The target is a DUF1858 domain-containing protein from Bacillota.

Target sequence: MAYTMDTTMGDILSNPEAVKVLDELMPGASTNPMMKMAKGFSLGKISKTPAAKVSVDQVQQLIDALNAKLG

Starting antibody Fv, numbered sequentially along each chain: VH: QVQLVQSGAEVKKPGASVKVSCKASGYTSGLITYHWVRQAPGQGLEWMGRILEAFDDTKYAPRLQDRVTMTRDTSTSTVYMELSSLRSEDTAVYYCARDNKGEMVSEPEKNYWGQGTTVTVSS VL: DVVMTQSPLSLPVTLGQPASISCKSSQSLLDSDGDNQLNWFQQRPGQSPRRLIYKASIRDSGVPDRFSGSGSGTDFTLKISRVEAEDVGVYYCMQSVQLPHTFGQGTRLEIK

Here is the predicted structure of the unmutated complex.
């Protein structure tokens, strides 16, 4: 239920309501091939992956929004 | 136009190790996965493992995970597969393969194979 | 592991005639995006494998349109509408929905 840095991208992409939050904060993210390839990786790992072009701050904003709206 | 060129044939004794290289040449973009696949004489294909380039993530087939190591050198566009504690049943042709996904969902996926490297393990 | 079963294992065909190869999986190959992660490879004598089809039905670049793939879930088919001499070889299906990726046993296509 609670979202953290250990949440996987697959957990986000499999929940339609979480996908809405993701796409509001990062337009196009839910259909981005890089994010689909990252389904098995945590949000924390993704924030530390330069090729993903997502900062730790952006991931934290996503986590906060997910917890506020869906938690 | 990507080409995958593998290192030459090897003859090994049981208990030894072998390291096969696979060098990619040509222009490339997108999301890259390297695979290693082997084929024993007269047999089908066996997937050994893969490297997700962007995430520096490696996964191995469970049957081989204790003996296989896959690495890459991004500066030379080369991937390596090392198999240790060789047995006669490891005699096979070893292939590297590469999947490219485009940066856009609508772009076609591409798949490339190396020429294969014969490894013979005499018992 | 997902078991991939091909039939027939040997397929003699007359030049110019159609050919059909079946591949069945021990579990569904649908991924979370709704794509069937089923691939078809051709291995000509003495050559490396070459992918023909991915996601069950999408032809790779440069693959002749006489090759087509179909199927969903656990049952898949590769069809060659008119067999040519260069089609001789072994054909493999492979699932890429989960690790380890697994291949069928292969189907040897020969000209009668």
């Amino acid at each position: 239920m609670a979202y953290t840095m250990d949440t996987t991208m697959g957990d986000i992409l499999s929940n339609p309501e979480a996908v809405k939050v993701l796409d509001e904060l990062m337009p196009g993210a839910s259909t981005n091939p890089m994010m689909k390839m990252a389904k098995g990786f945590s949000l924390g790992k993704i924030s530390k992956t330069p090729a993903a072009k997502v900062s730790v701050d952006q991931v934290q904003q996503l986590i906060d929004a997910l917890n506020a709206k869906l938690g | 136009q990507v080409q995958l060129v593998q290192s030459g044939a090897e003859v090994k004794k049981p208990g030894a190790s072998v390291k096969v290289s696979c060098k990619a040449s040509g222009y490339t973009s997108g999301l890259i996965t390297y695979h290693w696949v082997r084929q024993a004489p007269g047999q089908g294909l066996e997937w050994m493992g893969r490297i997700l380039e962007a995430f520096d993530d490696t996964k191995y087939a469970p049957r081989l995970q204790d003996r296989v190591t896959m690495t890459r050198d991004t500066s030379t566009s080369t991937v390596y597969m090392e198999l240790s504690s060789l047995r006669s049943e490891d005699t096979a042709v070893y292939y590297c393969a590469r999947d490219n996904k485009g940066e856009m969902v609508s772009e076609p996926e591409k798949n490339y194979w190396g020429q294969g490297t014969t490894v013979t393990v005499s018992s | 592991d997902v078991v991939m079963t091909q039939s027939p294992l040997s397929l003699p065909v007359t030049l110019g005639q159609p050919a059909s190869i079946s591949c069945k999986s021990s579990q569904s190959l649908l991924d979370s995006d709704g794509d069937n992660q089923l691939n078809w490879f051709q291995q000509r004598p003495g050559q490396s494998p070459r992918r023909l089809i991915y996601k069950a039905s999408i032809r790779d670049s440069g693959v002749p349109d006489r090759f087509s793939g179909s199927g969903s879930g656990t049952d898949f088919t590769l069809k060659i509408s008119r067999v040519e001499a260069e089609d001789v070889g072994v054909y493999y299906c492979m699932q890429s929905v989960q690790l380890p990726h697994t291949f069928g046993q292969g189907t040897r296509l020969e000209i009668k």

All structures and binding outcomes here are computed rather than measured.

## Variant 1: light D33S

Light D33, in CDR-L1, rests against target K36 and forms a salt bridge with target K39. Replacing it with serine is disfavored by the calculation, and the starting design remains the running best. The variant has no reliable pose, but the likely cost is the removal of a negative charge beside these lysines.

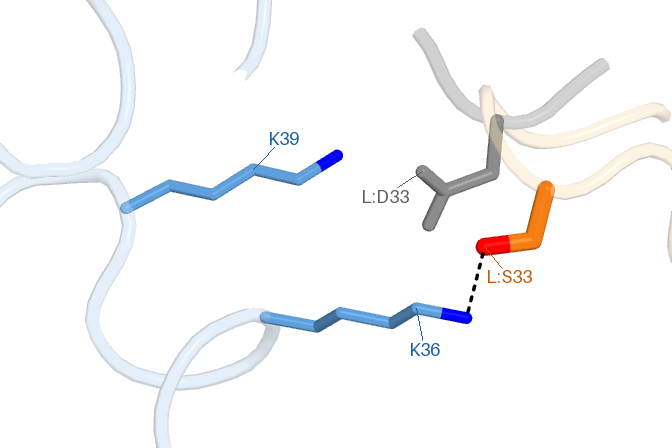
Light D33S near target K36 and K39, with the old side chain gray, the new one orange and target residues blue. Dashes in these pictures mark polar contacts in a single prediction; a bond that most other predictions lack is treated as absent in the text.

## Variant 2: heavy F55I/K101Y

Heavy F55, in CDR-H2, lies against target M34, M37, A38, F41 and T49, while heavy K101, in CDR-H3, only grazes target M37. The pair of mutations gives a large predicted loss, and the complex cannot be placed with confidence. Isoleucine may cover this mostly nonpolar patch less well than a flat ring, although the tyrosine could also contribute.

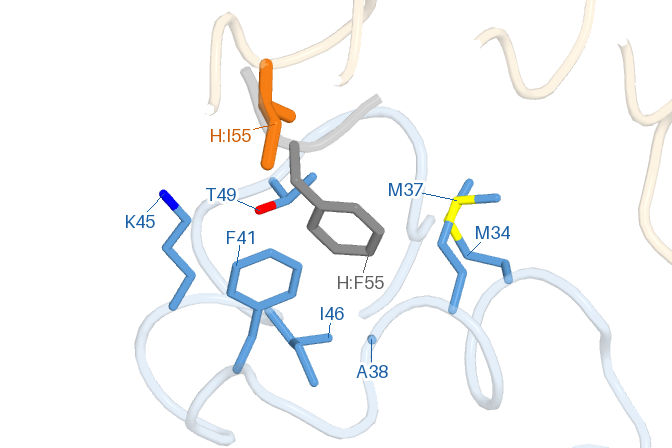
Heavy F55I overlaid on the earlier pose, with target residues including M34, M37 and F41.

## Variant 3: heavy V105E/light S32D

Heavy V105, in CDR-H3, contacts target T31 and P33, and light S32, in CDR-L1, hydrogen-bonds to target K39. Making both acidic is favored by the calculation, and this variant becomes the running best.

Heavy E105 forms a salt bridge with target K36, whereas light D32 only brushes target K39. The backbone of heavy F55 also gains a hydrogen bond to target K45. Added negative charge probably suits this lysine-rich face, but the two mutations cannot be credited separately.

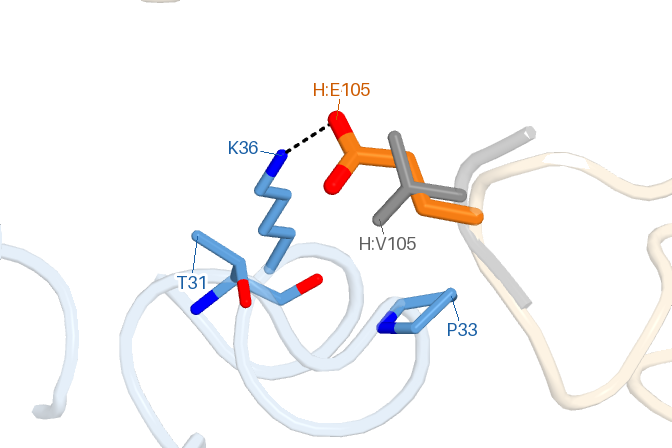
Heavy V105E with target T31, P33 and K36.

## Variant 4: heavy L31A/T58I

Heavy L31, in CDR-H1, sits against the helical target residues P33, M34 and M37. Heavy T58, in CDR-H2, makes no lasting contact. The result is a large predicted gain, and both mutations join the running best.

Heavy A31 reaches the same residues as leucine did, and heavy I58 stays off the target. Heavy E105 gains contact with target T31, while the hydrogen bond from heavy F55 to target K45 disappears. A smaller side chain may let the helix settle more comfortably, though an indirect effect of the isoleucine is also possible.

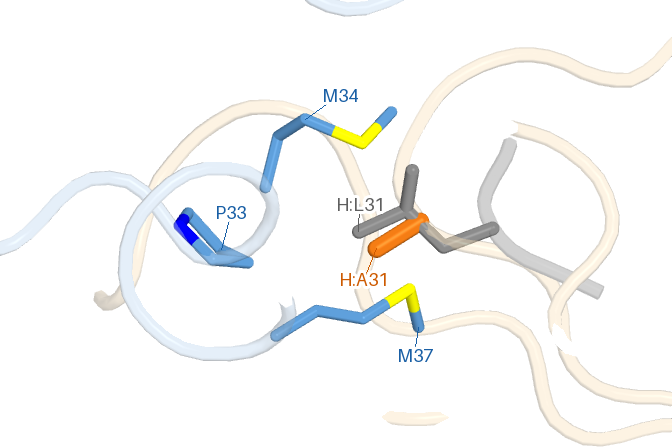
Heavy L31A with target P33, M34 and M37.

## Variant 5: heavy M104Y

Heavy M104, in CDR-H3, makes glancing contact with target P33. Tyrosine leaves the prediction essentially unchanged and is not kept. The ring likewise only skims P33, and heavy F55 picks up contact with target K45. This position seems too peripheral for an aromatic group to add much.

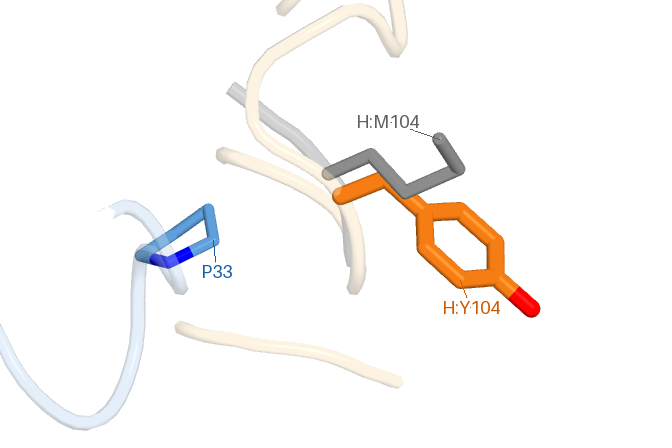
Heavy M104Y with target P33.

## Variant 6: heavy L52I/F55I

Heavy L52, in CDR-H2, touches target M37 and F41, sharing them with the broader footprint of heavy F55. The calculation strongly disfavors the two isoleucines, and no dependable pose emerges. Both side chains remain hydrophobic, which suggests that shape matters here. Heavy F55I has now appeared in two large losses, though never alone.

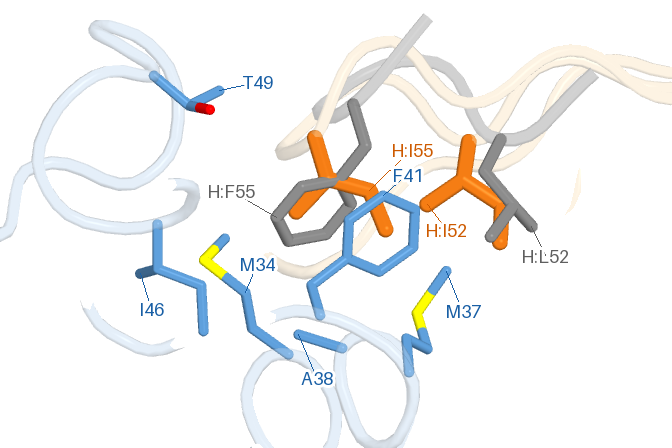
Heavy L52I/F55I with target residues including M34, M37, F41 and T49.

## Variant 7: heavy A31Y/L52V

Heavy A31 contacts target P33, M34 and M37, and heavy L52 contacts target M37 and F41. Enlarging the first while shortening the second brings a large predicted loss. The binding arrangement is uncertain, so the cause must be inferred: tyrosine may crowd the helix, valine may leave a gap beside target M37, or both.

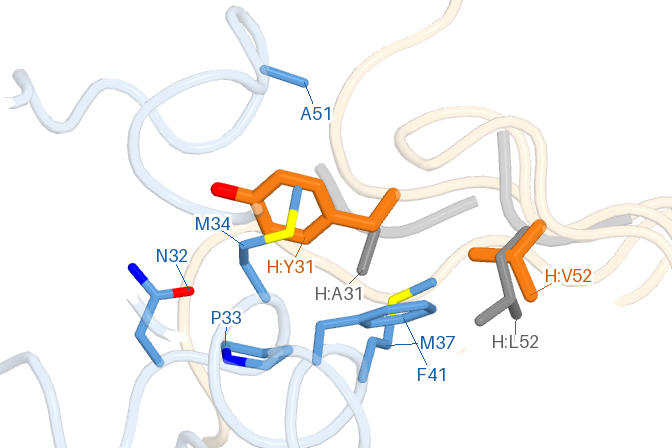
Heavy A31Y/L52V with target residues including P33, M34, M37 and F41.

## Variant 8: heavy E105Q/N111D

Heavy E105 touches target T31 and pairs with target K36, while heavy N111, also in CDR-H3, has no stable target contact. This variant is strongly disfavored and yields no trustworthy pose. Glutamine cannot form a salt bridge, and the new aspartate may disturb the loop. Since net charge is unchanged, the result suggests that the placement of a charge matters.

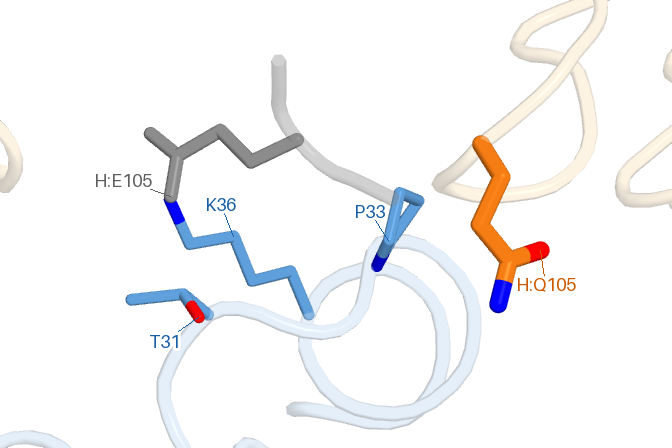
Heavy E105Q overlaid on the earlier pose, with target T31, P33 and K36.

## Variant 9: heavy F55V

Here heavy F55, which spans target M34, M37, A38, F41 and T49, is mutated alone. A large predicted loss follows. Of those contacts, valine retains only target F41, apparently being too short to reach across the patch. This isolates the importance of position 55 and makes heavy F55I a plausible contributor to the earlier losses.

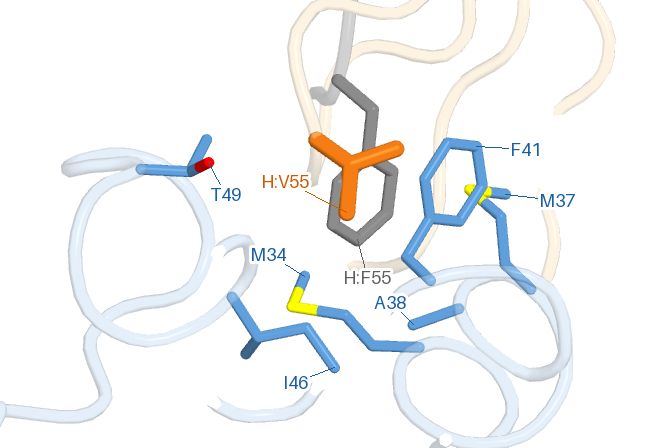
Heavy F55V with target M34, M37, A38, F41, I46 and T49.

## Variant 10: heavy I32V

Heavy I32, in CDR-H1, just reaches target M37. The calculation is indifferent to valine, so the running best keeps isoleucine. Valine makes the same marginal contact, suggesting that the extra methyl group contributes little.

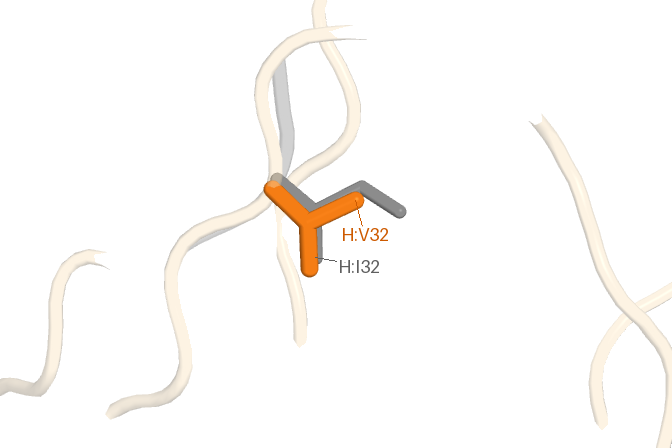
Heavy I32V, with no target residue close enough to be drawn.

## Variant 11: heavy A31G/D99T

Heavy A31 lies against target P33, M34 and M37, whereas heavy D99, in CDR-H3, has no persistent target contact. Together the mutations are strongly disfavored by the calculation.

Heavy G31 only grazes target M34 and M37, heavy T99 makes no steady contact, and heavy F55 loses its packing against target M37. Glycine removes a methyl group and increases backbone freedom, which could loosen the hydrophobic cluster. A structural effect of heavy D99T cannot be excluded.

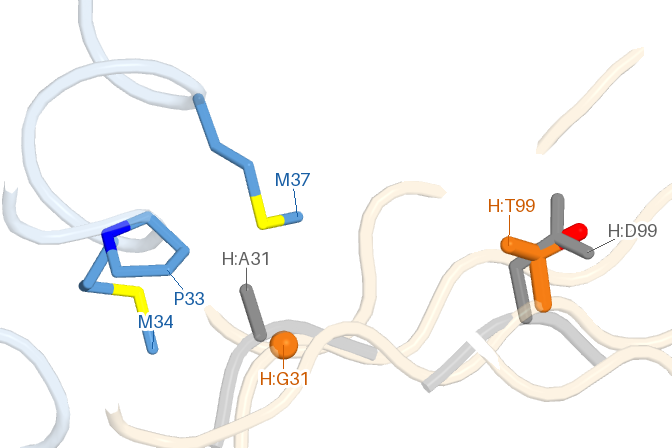
Heavy A31G/D99T with target P33, M34 and M37.

## Variant 12: heavy I32V/light Q37M

Heavy I32 lightly touches target M37, and light Q37, in CDR-L1, does not steadily engage the target. The predicted outcome is about even, and neither mutation is carried forward. The new side chains leave the contacts as they were, consistent with both positions lying outside the main binding surface.

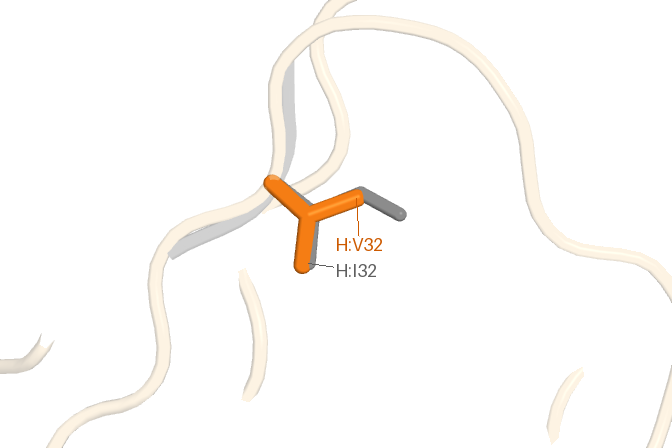
The heavy I32V mutation of this pair, with no target residue near enough to show.

## Variant 13: heavy F55H/E103Q

Heavy F55 covers the patch around target M34, M37 and F41. Heavy E103, in CDR-H3, skims target N32, P33 and K53. The predicted loss is large, with no well-defined pose. Histidine keeps a ring but is smaller and more polar, probably a poor match for this patch. Neutralizing heavy E103 may also remove an attraction to target K53.

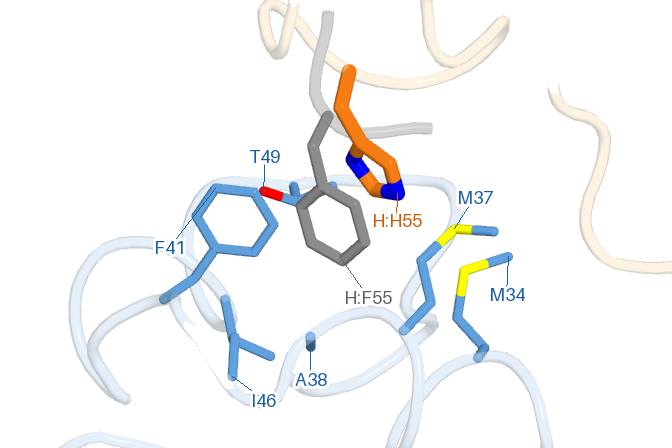
Heavy F55H overlaid on the earlier pose, with target residues including M34, M37 and F41.

## Variant 14: heavy I32Y

Heavy I32, at the edge of contact with target M37, now becomes tyrosine. The calculation strongly disfavors this mutation and offers no reliable contacts to explain why. Because valine is tolerated, a reasonable inference is that the larger, more polar tyrosine does not fit and displaces the neighboring loops.

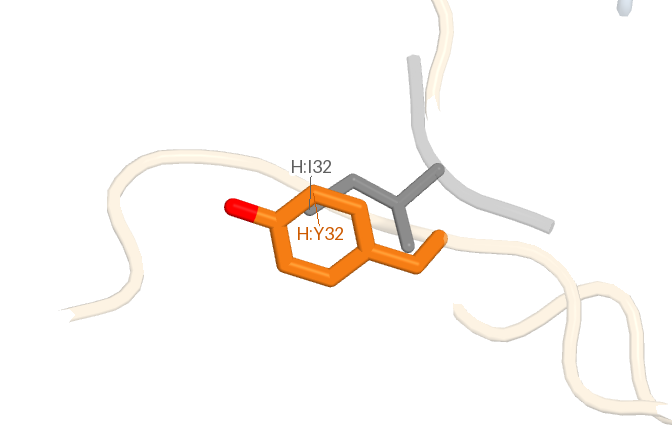
Heavy I32Y, with no target residue within drawing distance.

## Variant 15: heavy N100D

Heavy N100, in CDR-H3, has no consistent contact with the target. Aspartate gives a predicted gain and enters the running best. It makes no steady contact either, so direct interactions do not explain the result. Longer-range attraction to the target's lysines or a change in loop conformation may be responsible.

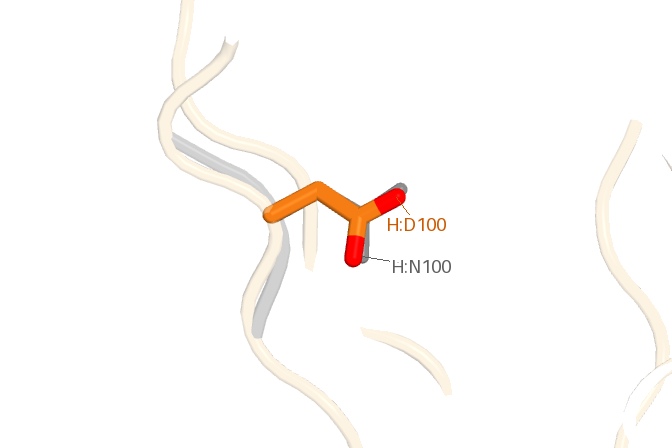
Heavy N100D, with no target residue close enough to appear.

## What the predictions favor

The overall best is variant 15, which carries heavy L31A/T58I/N100D/V105E and light S32D. It represents a large predicted gain over the start, and its interface is modelled with confidence.

Final sequences: VH: QVQLVQSGAEVKKPGASVKVSCKASGYTSGAITYHWVRQAPGQGLEWMGRILEAFDDIKYAPRLQDRVTMTRDTSTSTVYMELSSLRSEDTAVYYCARDDKGEMESEPEKNYWGQGTTVTVSS VL: DVVMTQSPLSLPVTLGQPASISCKSSQSLLDDDGDNQLNWFQQRPGQSPRRLIYKASIRDSGVPDRFSGSGSGTDFTLKISRVEAEDVGVYYCMQSVQLPHTFGQGTRLEIK

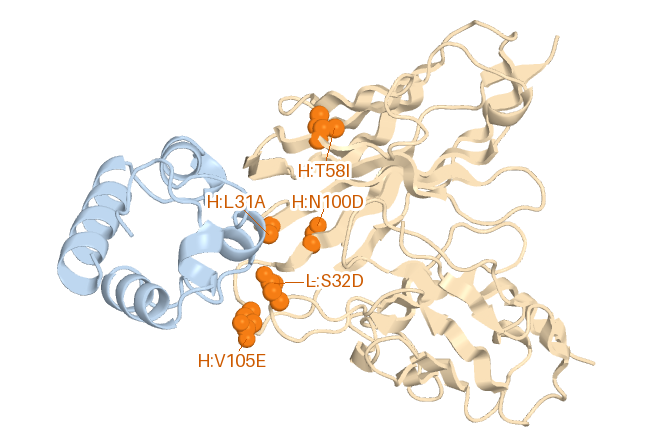
The final complex, with the target pale blue, the binder pale orange and side chains that differ from the start as orange spheres.

The predictions favor a closely fitted hydrophobic center. Heavy F55 contacts target M34, M37, A38, F41, K45 and T49, and every variant replacing this phenylalanine is strongly disfavored. Beside it, heavy L52 meets target M37 and F41, heavy A54 meets target M34, and heavy D57 meets target F41. Heavy A31 supplies a small nonpolar contact with target P33, M34 and M37. The apparent preferences for alanine at heavy 31 and leucine at heavy 52 rest on paired mutations.

Around this center, the predictions favor acidic side chains facing lysines. In the final model, salt bridges join heavy E103 to target K53, heavy E105 to target K36, light D32 to target K39, and light D33 to target K36 and K39. Aspartate is also favored at heavy 100, without a steady partner.

The calculations argue against neutralizing the bridging acids, placing a smaller or more polar residue at heavy 55, and introducing tyrosine at heavy 32. Less directly, they also argue against glycine or tyrosine at heavy 31 and β-branched residues at heavy 52.